The target is a DUF3806 domain-containing protein from Mycobacteriales.

Target sequence: MDHEGRVLGPEWTGRALRIPAAPVAANAPALAAVAVEAARDVAGVELDYSPASLSAVDTLLDGFREPGSDAMAETIFLFGCYVGEVLVRNAGYAWVDTPEDGLPYVGPLSVVCGPPDSGRFASPINKVFKRVDEGEGDSVSFFYEVFGS

Starting minibinder sequence: SAAAQIKKVAELLQQFLKTELLEQPPNQIKDVLNRFIEKQVENLSEETRKEAISELDKVIDKVDLENVTDEDLEKLIKDVVAIAEKYRKLAQ

Predicted structure:
């Protein structure tokens, strides 16, 4: 029962995701690189891991609203890894496998910055799914402005 | 219209905070809220920025973040967005 201080996160679309590598912290940078290639190959957009590139990610994610996050889940996941990698490279975060028993369920990967007891925690993969599902209020560019400063 | 834009901005800020506060461990919520407000007031004087954080601290102090109810969280979000709106007007 999750009422007492834990919010259940979404099941990852209720299906297995077919992504190029297991969704673990060690593979997150490689998964981000697949998103960079997809942006280039499909949209002609060059993603350079800069914070400024995140407005382009917001625009790319708008293209997934009509097909929906279930249909595009693999691609959206990869862009979540890209957003997290921007935090890792620019704001001092590190990838971790999301702990189940001490944090909200927000998907298999999270990023953390600073000491365990006083640092920051962010969920870039869940953020990109919310950006697709919920729109402008879940902008990844604004997310970086808050978490990356 | 200006009124419609102000309402839309407030709704977007509420949506952002709803997502982030549900995803944060309780001991990180205050830091997230501090960073959120600091971003809204970054272009104001140091004195005004400290005032905004003081207002935020008073709002957070009313809530037991380790045992927050859904109703307490909704009220917290509305109060924090109100602070942001107040100080965004000063930044214009």
């Amino acid at each position: 029962m999750d009422h007492e201080g834990r919010v259940l996160g979404p099941e990852w679309t209720g299906r297995a995701l077919r992504i190029p590598a297991a969704p673990v912290a060690a593979n997150a940078p490689a998964l981000a690189a697949v998103a960079v290639e997809a942006a280039r190959d499909v949209a002609g957009v060059e993603l350079d891991y800069s914070p400024a590139s995140l407005s382009a990610v917001d625009t790319l994610l708008d293209g997934f609203r009509e097909p929906g996050s279930d249909a595009m889940a693999e691609t959206i996941f990869l862009f979540g890894c890209y957003v997290g990698e921007v935090l890792v490279r620019n704001a001092g975060y590190a990838w971790v496998d999301t702990p189940e028993d001490g944090l909200p369920y927000v998907g298999p990967l999270s990023v953390v910055c600073g000491p365990p007891d006083s640092g920051r925690f962010a969920s870039p993969i869940n953020k990109v799914f919310k950006r697709v599902d919920e729109g402008e209020g879940d902008s990844v560019s604004f997310f970086y402005e808050v978490f990356g400063s | 219209s200006a009124a419609a834009q102000i309402k839309k901005v407030a709704e977007l800020l509420q949506q952002f905070l709803k997502t982030e506060l549900l995803e944060q461990p309780p001991n990180q919520i205050k830091d997230v809220l501090n960073r959120f407000i600091e971003k809204q007031v970054e272009n104001l004087s140091e004195e005004t920025r400290k005032e905004a954080i003081s207002e935020l601290d008073k709002v957070i102090d009313k809530v037991d973040l380790e045992n927050v109810t859904d109703e307490d969280l909704e009220k917290l979000i509305k109060d924090v967005v109100a602070i942001a709106e107040k100080y965004r007007k000063l930044a214009q």

All structures and binding outcomes described here are computed predictions, not measurements.

The first variant puts histidine in place of Phe16 and serine in place of Gln40 in the binder. It ranks far lower than the starting design, which remains the reference, the best design so far and the basis of the next variant. Binder Phe16, in helix 2, rests against the target's hydrophobic Phe142, Phe143 and Val146, while Gln40, in helix 3, only grazes target Phe142. The variant cannot be placed reliably on the target. A polar histidine probably suits this greasy patch poorly, though the effects of the two mutations cannot be separated.

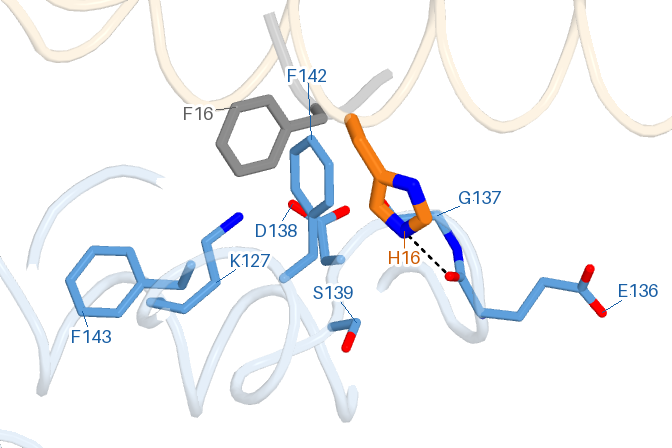
Histidine (orange) in place of binder Phe16 (gray), with target residues in blue, including Phe142 and Phe143. Dashes in these pictures mark polar contacts in a single prediction; a bond that most other predictions lack is treated as absent in the text.

Tryptophan in place of binder Leu12 is predicted to be damaging. The leucine, in helix 2, lies against Glu136 and Gly137 of a target loop. With tryptophan, no dependable binding arrangement emerges. Glycine lets a neighbor come close to the backbone, so there may be too little room for a broad indole ring.

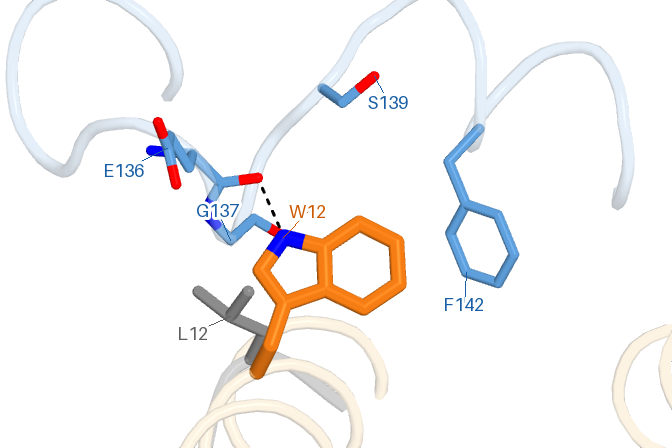
Tryptophan in place of binder Leu12, with target Glu136, Gly137, Ser139 and Phe142.

Aspartate in place of binder Glu23 brings a predicted gain and becomes part of the reference. Like the glutamate, this helix 2 aspartate touches target Val106 and Asn126 and hydrogen-bonds to the latter, but it adds a salt bridge to target Lys130. The backbone of binder Thr19 also gains a hydrogen bond to that lysine, while binder Asp31 loses its salt bridge to target Arg120. Shortening the side chain by one methylene seems to put the same charge in a more useful place.

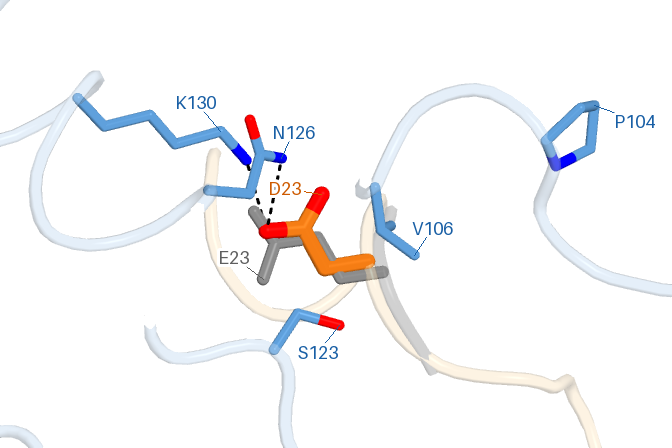
Aspartate in place of binder Glu23, with target Val106, Asn126 and Lys130.

With glutamate in place of binder Phe16, predicted binding is much weaker. The phenyl ring's fit against target Phe142, Phe143 and Val146 gives way to a complex too uncertain to interpret. A likely reason is the cost of stripping water from a carboxylate to bury it against nonpolar side chains.

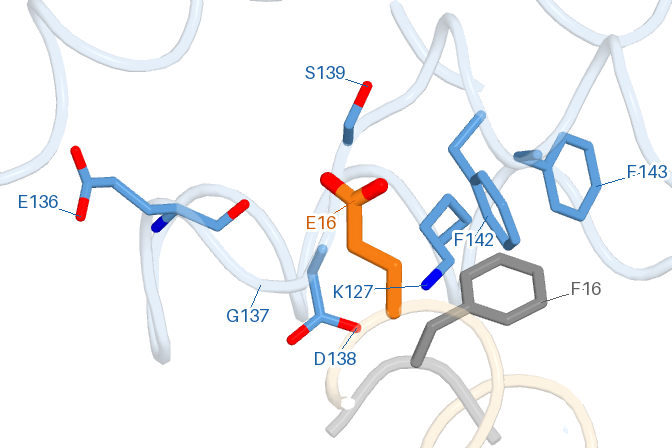
Glutamate in place of binder Phe16, with target Lys127, Phe142 and Phe143.

Asparagine in place of binder Asp64 is predicted to be tolerated, ranking about level with the reference, and is not carried forward. Neither side chain makes lasting contact with the target from this loop, which is consistent with the charge mattering little.

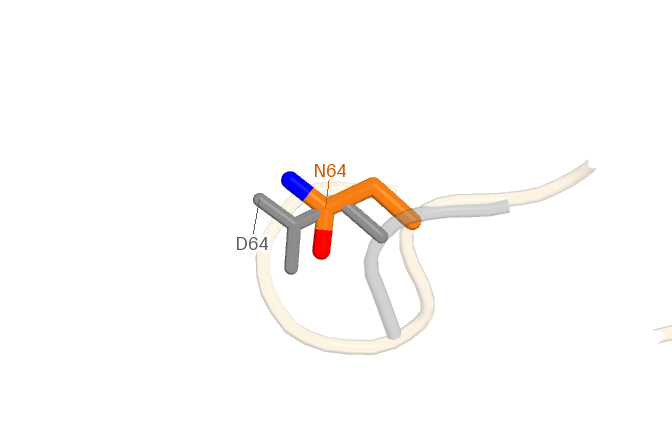
Asparagine in place of binder Asp64, with no target residue near enough to show.

Phenylalanine in place of binder Asp23 gives a large predicted loss. The aspartate hydrogen-bonds to target Asn126 and pairs with target Lys130. A phenyl ring can do neither, and the variant's position on the target is uncertain. Despite the nearby target Val106, this site appears to favor a compact acid over hydrophobic bulk.

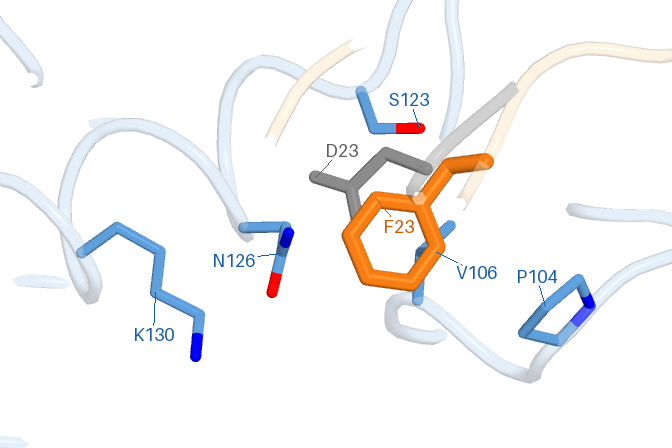
Phenylalanine in place of binder Asp23, with target Val106, Asn126 and Lys130.

A variant with methionine in place of binder Phe16 ranks far lower. Methionine keeps contact with target Phe142 and reaches Gly137, but leaves Phe143 and Val146. Elsewhere, binder Glu20 meets target Phe142, binder Val32 meets target Val146, and binder Asp23 pairs with target Lys127. Meanwhile, binder Lys8, Leu12 and Gln15 lose their respective links to target Glu136, Gly137 and Asp138. Taken with the histidine and glutamate variants, this suggests that position 16 needs the size and shape of a phenyl ring as well as its hydrophobicity.

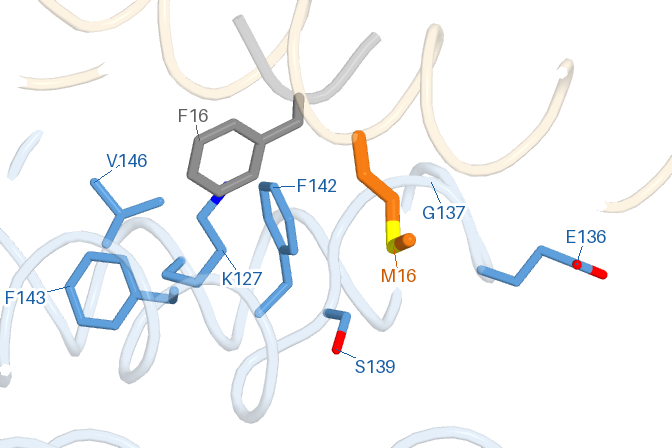
Methionine in place of binder Phe16, with target Gly137, Phe142, Phe143 and Val146.

Threonine in place of Gln28 and asparagine in place of Lys39, both in binder helix 3, are together predicted to be very damaging. In the reference, Gln28 hydrogen-bonds to the backbone of target Gly119, and Lys39 lies against target Glu145. The shorter replacements might not reach these partners, but there is no trustworthy model of the complex, and neither mutation can be singled out.

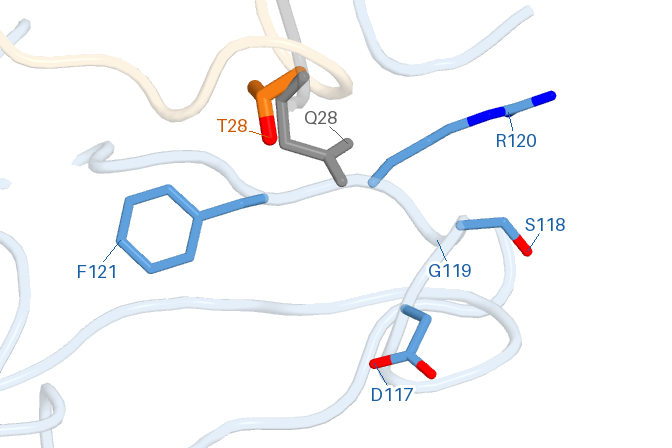
Threonine in place of binder Gln28, overlaid on the reference's pose, with target Gly119, Arg120 and Phe121.

Leucine in place of binder Glu20 weakens predicted binding. From helix 2, both side chains contact target Phe143 and Phe147, but only glutamate forms a salt bridge to target Lys127. Binder Thr19, Asp23 and Gln28 pick up contacts with target Lys127, Ser123 and Phe121, respectively, while binder Gln15 parts from target Gly137. Glutamate probably fits better because it does two jobs: its methylenes cover the aromatic rings and its tip meets the positive charge.

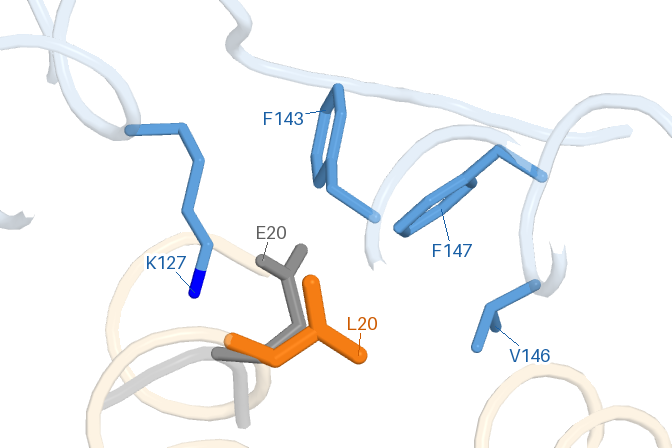
Leucine in place of binder Glu20, with target Lys127, Phe143 and Phe147.

With glycine in place of Asn27 and asparagine in place of Gln28, the binder ranks higher, and both mutations enter the reference. Position 27, near the start of helix 3, has no persistent target contact before or after. Position 28 gives up its hydrogen bond to target Gly119 and now only brushes target Phe121, while binder Gln24 loses contact with target Phe147. These contacts do not explain the gain. The pair might ease the turn into the helix, but their separate contributions are unknown.

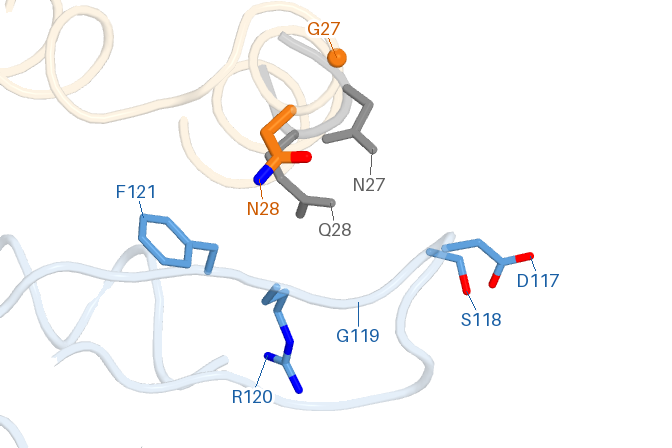
Glycine in place of binder Asn27 and asparagine in place of Gln28, with target Gly119, Arg120 and Phe121.

Phenylalanine in place of binder Val32, combined with lysine in place of binder Ile53, produces a large predicted loss. Val32, in helix 3, touches target Phe147. The new ring reaches target Val146 as well, and binder Asp31 gains contact with target Ser118. Position 53, in helix 4, makes no lasting target contact with either residue. Crowding by the ring or poorer packing within the binder could be responsible, and this variant cannot distinguish them.

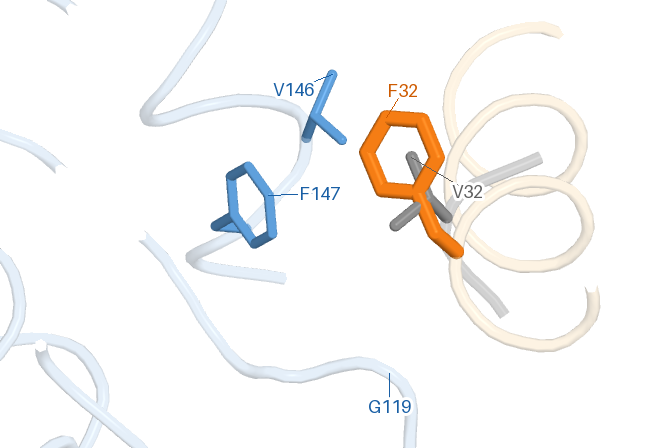
Phenylalanine in place of binder Val32, with target Gly119, Val146 and Phe147.

Predicted binding is much weaker when the binder has methionine in place of Gln24 and phenylalanine in place of Val32. Gln24, in the loop between helices 2 and 3, rests on target Phe121 and hydrogen-bonds to its backbone, while Val32 meets target Phe147. The variant has no well-defined placement. Losing the amide, enlarging the valine, or both could account for that.

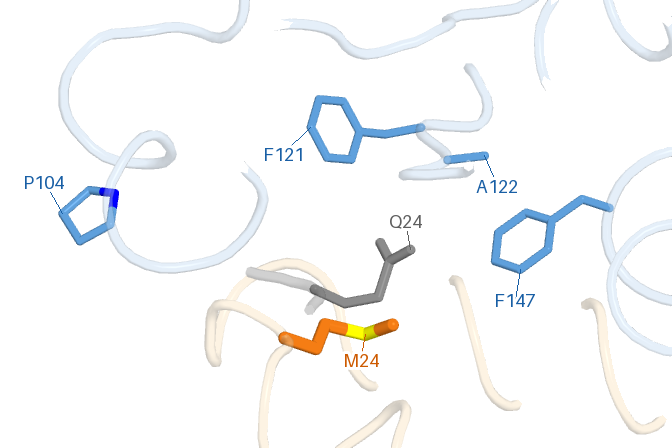
Methionine in place of binder Gln24, with target Pro104, Phe121 and Phe147.

Pairing phenylalanine in place of Val32 with glutamate in place of Asn34 makes the binder rank far lower. The ring again touches target Val146 and Phe147, whereas position 34, also in helix 3, has no stable target partner before or after. The added contact does not account for the loss, but suspicion grows around Phe32, the mutation these three variants share.

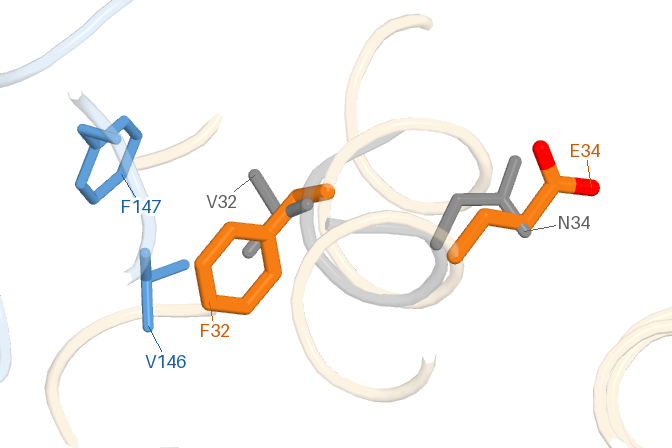
Phenylalanine in place of binder Val32 and glutamate in place of Asn34, with target Val146 and Phe147.

Isoleucine in place of binder Leu21, together with methionine in place of binder Gln24, is predicted to be strongly damaging. Leu21, in helix 2, makes no sustained contact with the target, whereas Gln24 bonds to the backbone of target Phe121. The new complex is too uncertain to read. The lost amide is the more direct explanation, although a beta-branched isoleucine could also unsettle the helix.

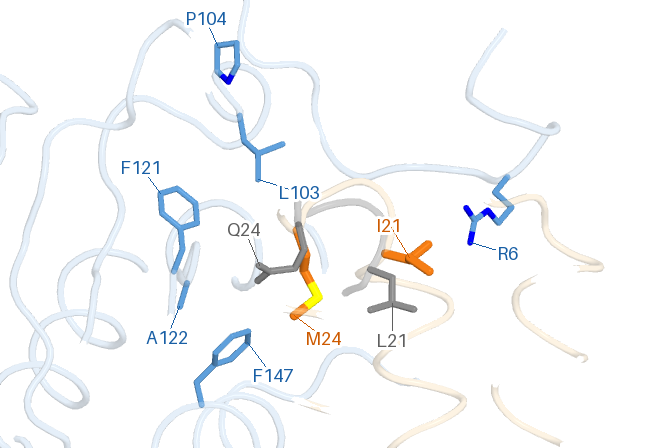
Isoleucine in place of binder Leu21 and methionine in place of Gln24, with target Leu103, Pro104 and Phe121.

On its own, phenylalanine in place of binder Val32 gives a large predicted loss. Where valine sits against target Phe147, this variant yields no reliable arrangement. The mutation is therefore enough to explain the poor ranking of the pairs containing it, without showing that its partners are harmless. Even when the ring finds extra contact, it may be too bulky for helix 3 to sit comfortably.

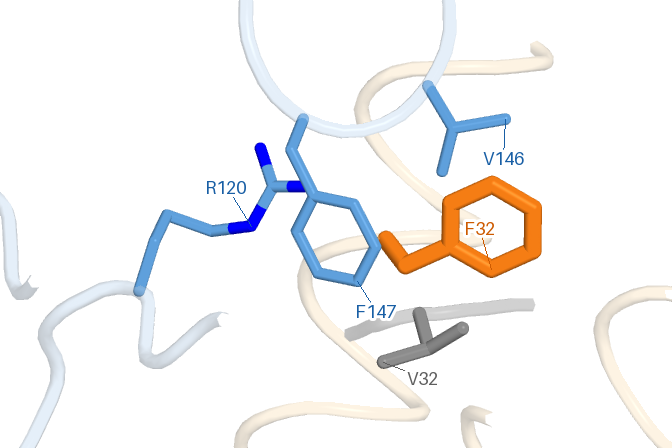
Phenylalanine in place of binder Val32, with target Arg120, Val146 and Phe147.

The variant with lysine in place of binder Thr19 ranks far lower. Both helix 2 residues contact target Lys130 and Asp138 and keep a backbone hydrogen bond to Lys130. Lysine trades threonine's hydrogen bond to Asp138 for salt bridges with target Glu134 and Asp138, and binder Glu20 gains one with target Lys130. These attractive-looking pairings leave the loss unexplained. Perhaps they fail to repay the cost of confining a long, positive side chain beside another lysine.

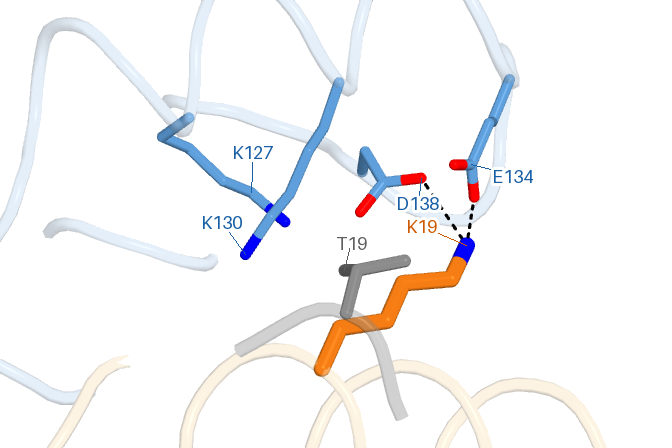
Lysine in place of binder Thr19, with target Lys130, Glu134 and Asp138.

Methionine in place of binder Gln24, now alone, is predicted to be highly damaging. Methionine is about as long as glutamine but lacks the amide that bonds to the backbone of target Phe121. As in both pairs containing this mutation, the binder cannot be positioned with confidence, which suggests that the hydrogen bond anchors its loop to the target strand.

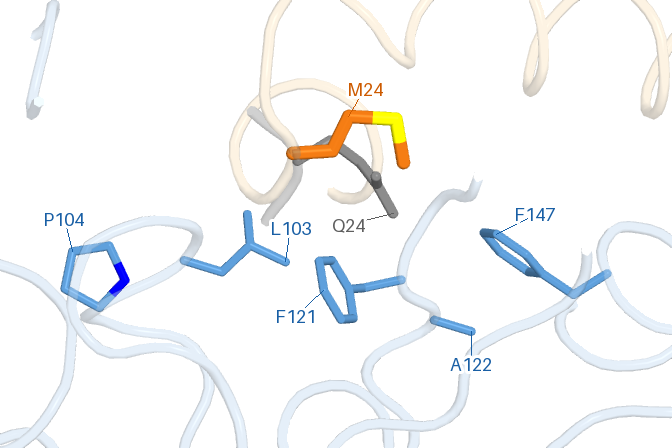
Methionine in place of binder Gln24, with target Phe121, Ala122 and Phe147.

Proline in place of binder Ala10 is predicted to be advantageous and joins the reference. Neither residue has a steady contact with the target, but helix 1 gains some: binder Ala3 meets target Phe142 and Glu145, and binder Ile6 meets target Ser139. The salt bridge from binder Lys8 to target Glu136 is lost. Proline usually disrupts the middle of a helix but often suits its first turn. Here, at the beginning of helix 2, it may set a bend that brings helix 1 against the target.

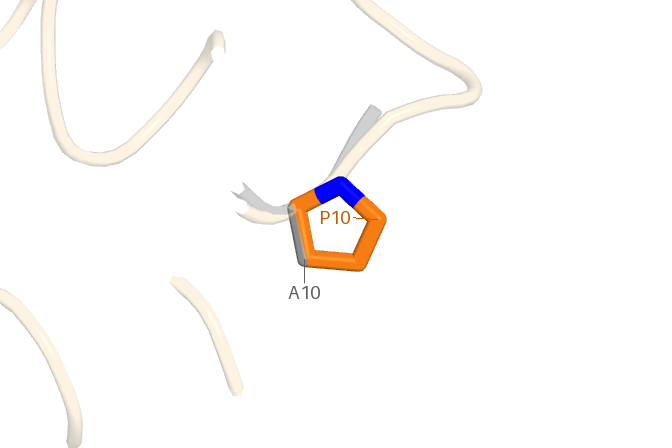
Proline in place of binder Ala10, with no target residue near enough to show.

This variant is the best overall and ranks far higher than the starting design. It carries proline in place of Ala10, aspartate in place of Glu23, glycine in place of Asn27 and asparagine in place of Gln28, and its interface is predicted with confidence.

Final minibinder sequence: SAAAQIKKVPELLQQFLKTELLDQPPGNIKDVLNRFIEKQVENLSEETRKEAISELDKVIDKVDLENVTDEDLEKLIKDVVAIAEKYRKLAQ

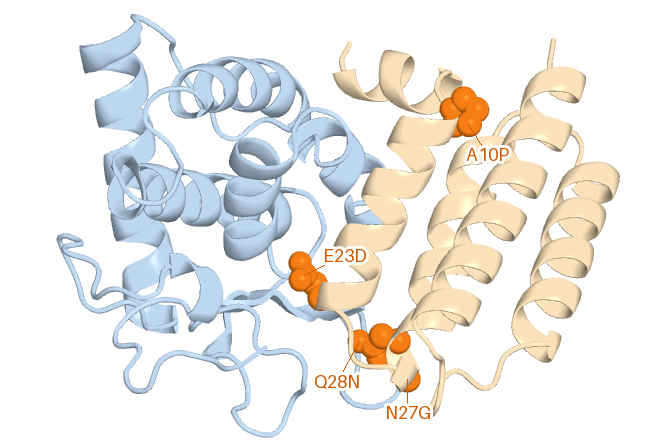
The whole final complex, with the target pale blue, the binder pale orange and the side chains that differ from the start as orange spheres.

The predictions favor a binder that covers the target's hydrophobic patch of Phe142, Phe143, Val146 and Phe147 with side chains of closely matched size: phenylalanine at binder position 16 and a small valine at 32. Binder Leu13 and Phe36 also cover the patch, though neither is varied here. Around it, the favored binder residues are leucine at 12 against the target loop, threonine at 19 for target Asp138, glutamate at 20 for target Lys127, aspartate at 23 for target Asn126 and Lys130, and glutamine at 24 for the backbone of target Phe121. Near the starts of the binder's helices, the predictions favor Pro10 and the Gly27–Asn28 pair, possibly for the backbone shapes they allow.

They disfavor large aromatic rings at binder positions 12, 23 and 32, a charged or flexible substitute for Phe16, lysine at 19, and nonpolar replacements at 20 and 24. An extra contact or salt bridge is no assurance of stronger predicted binding on this surface, where the fit of each side chain appears to matter more.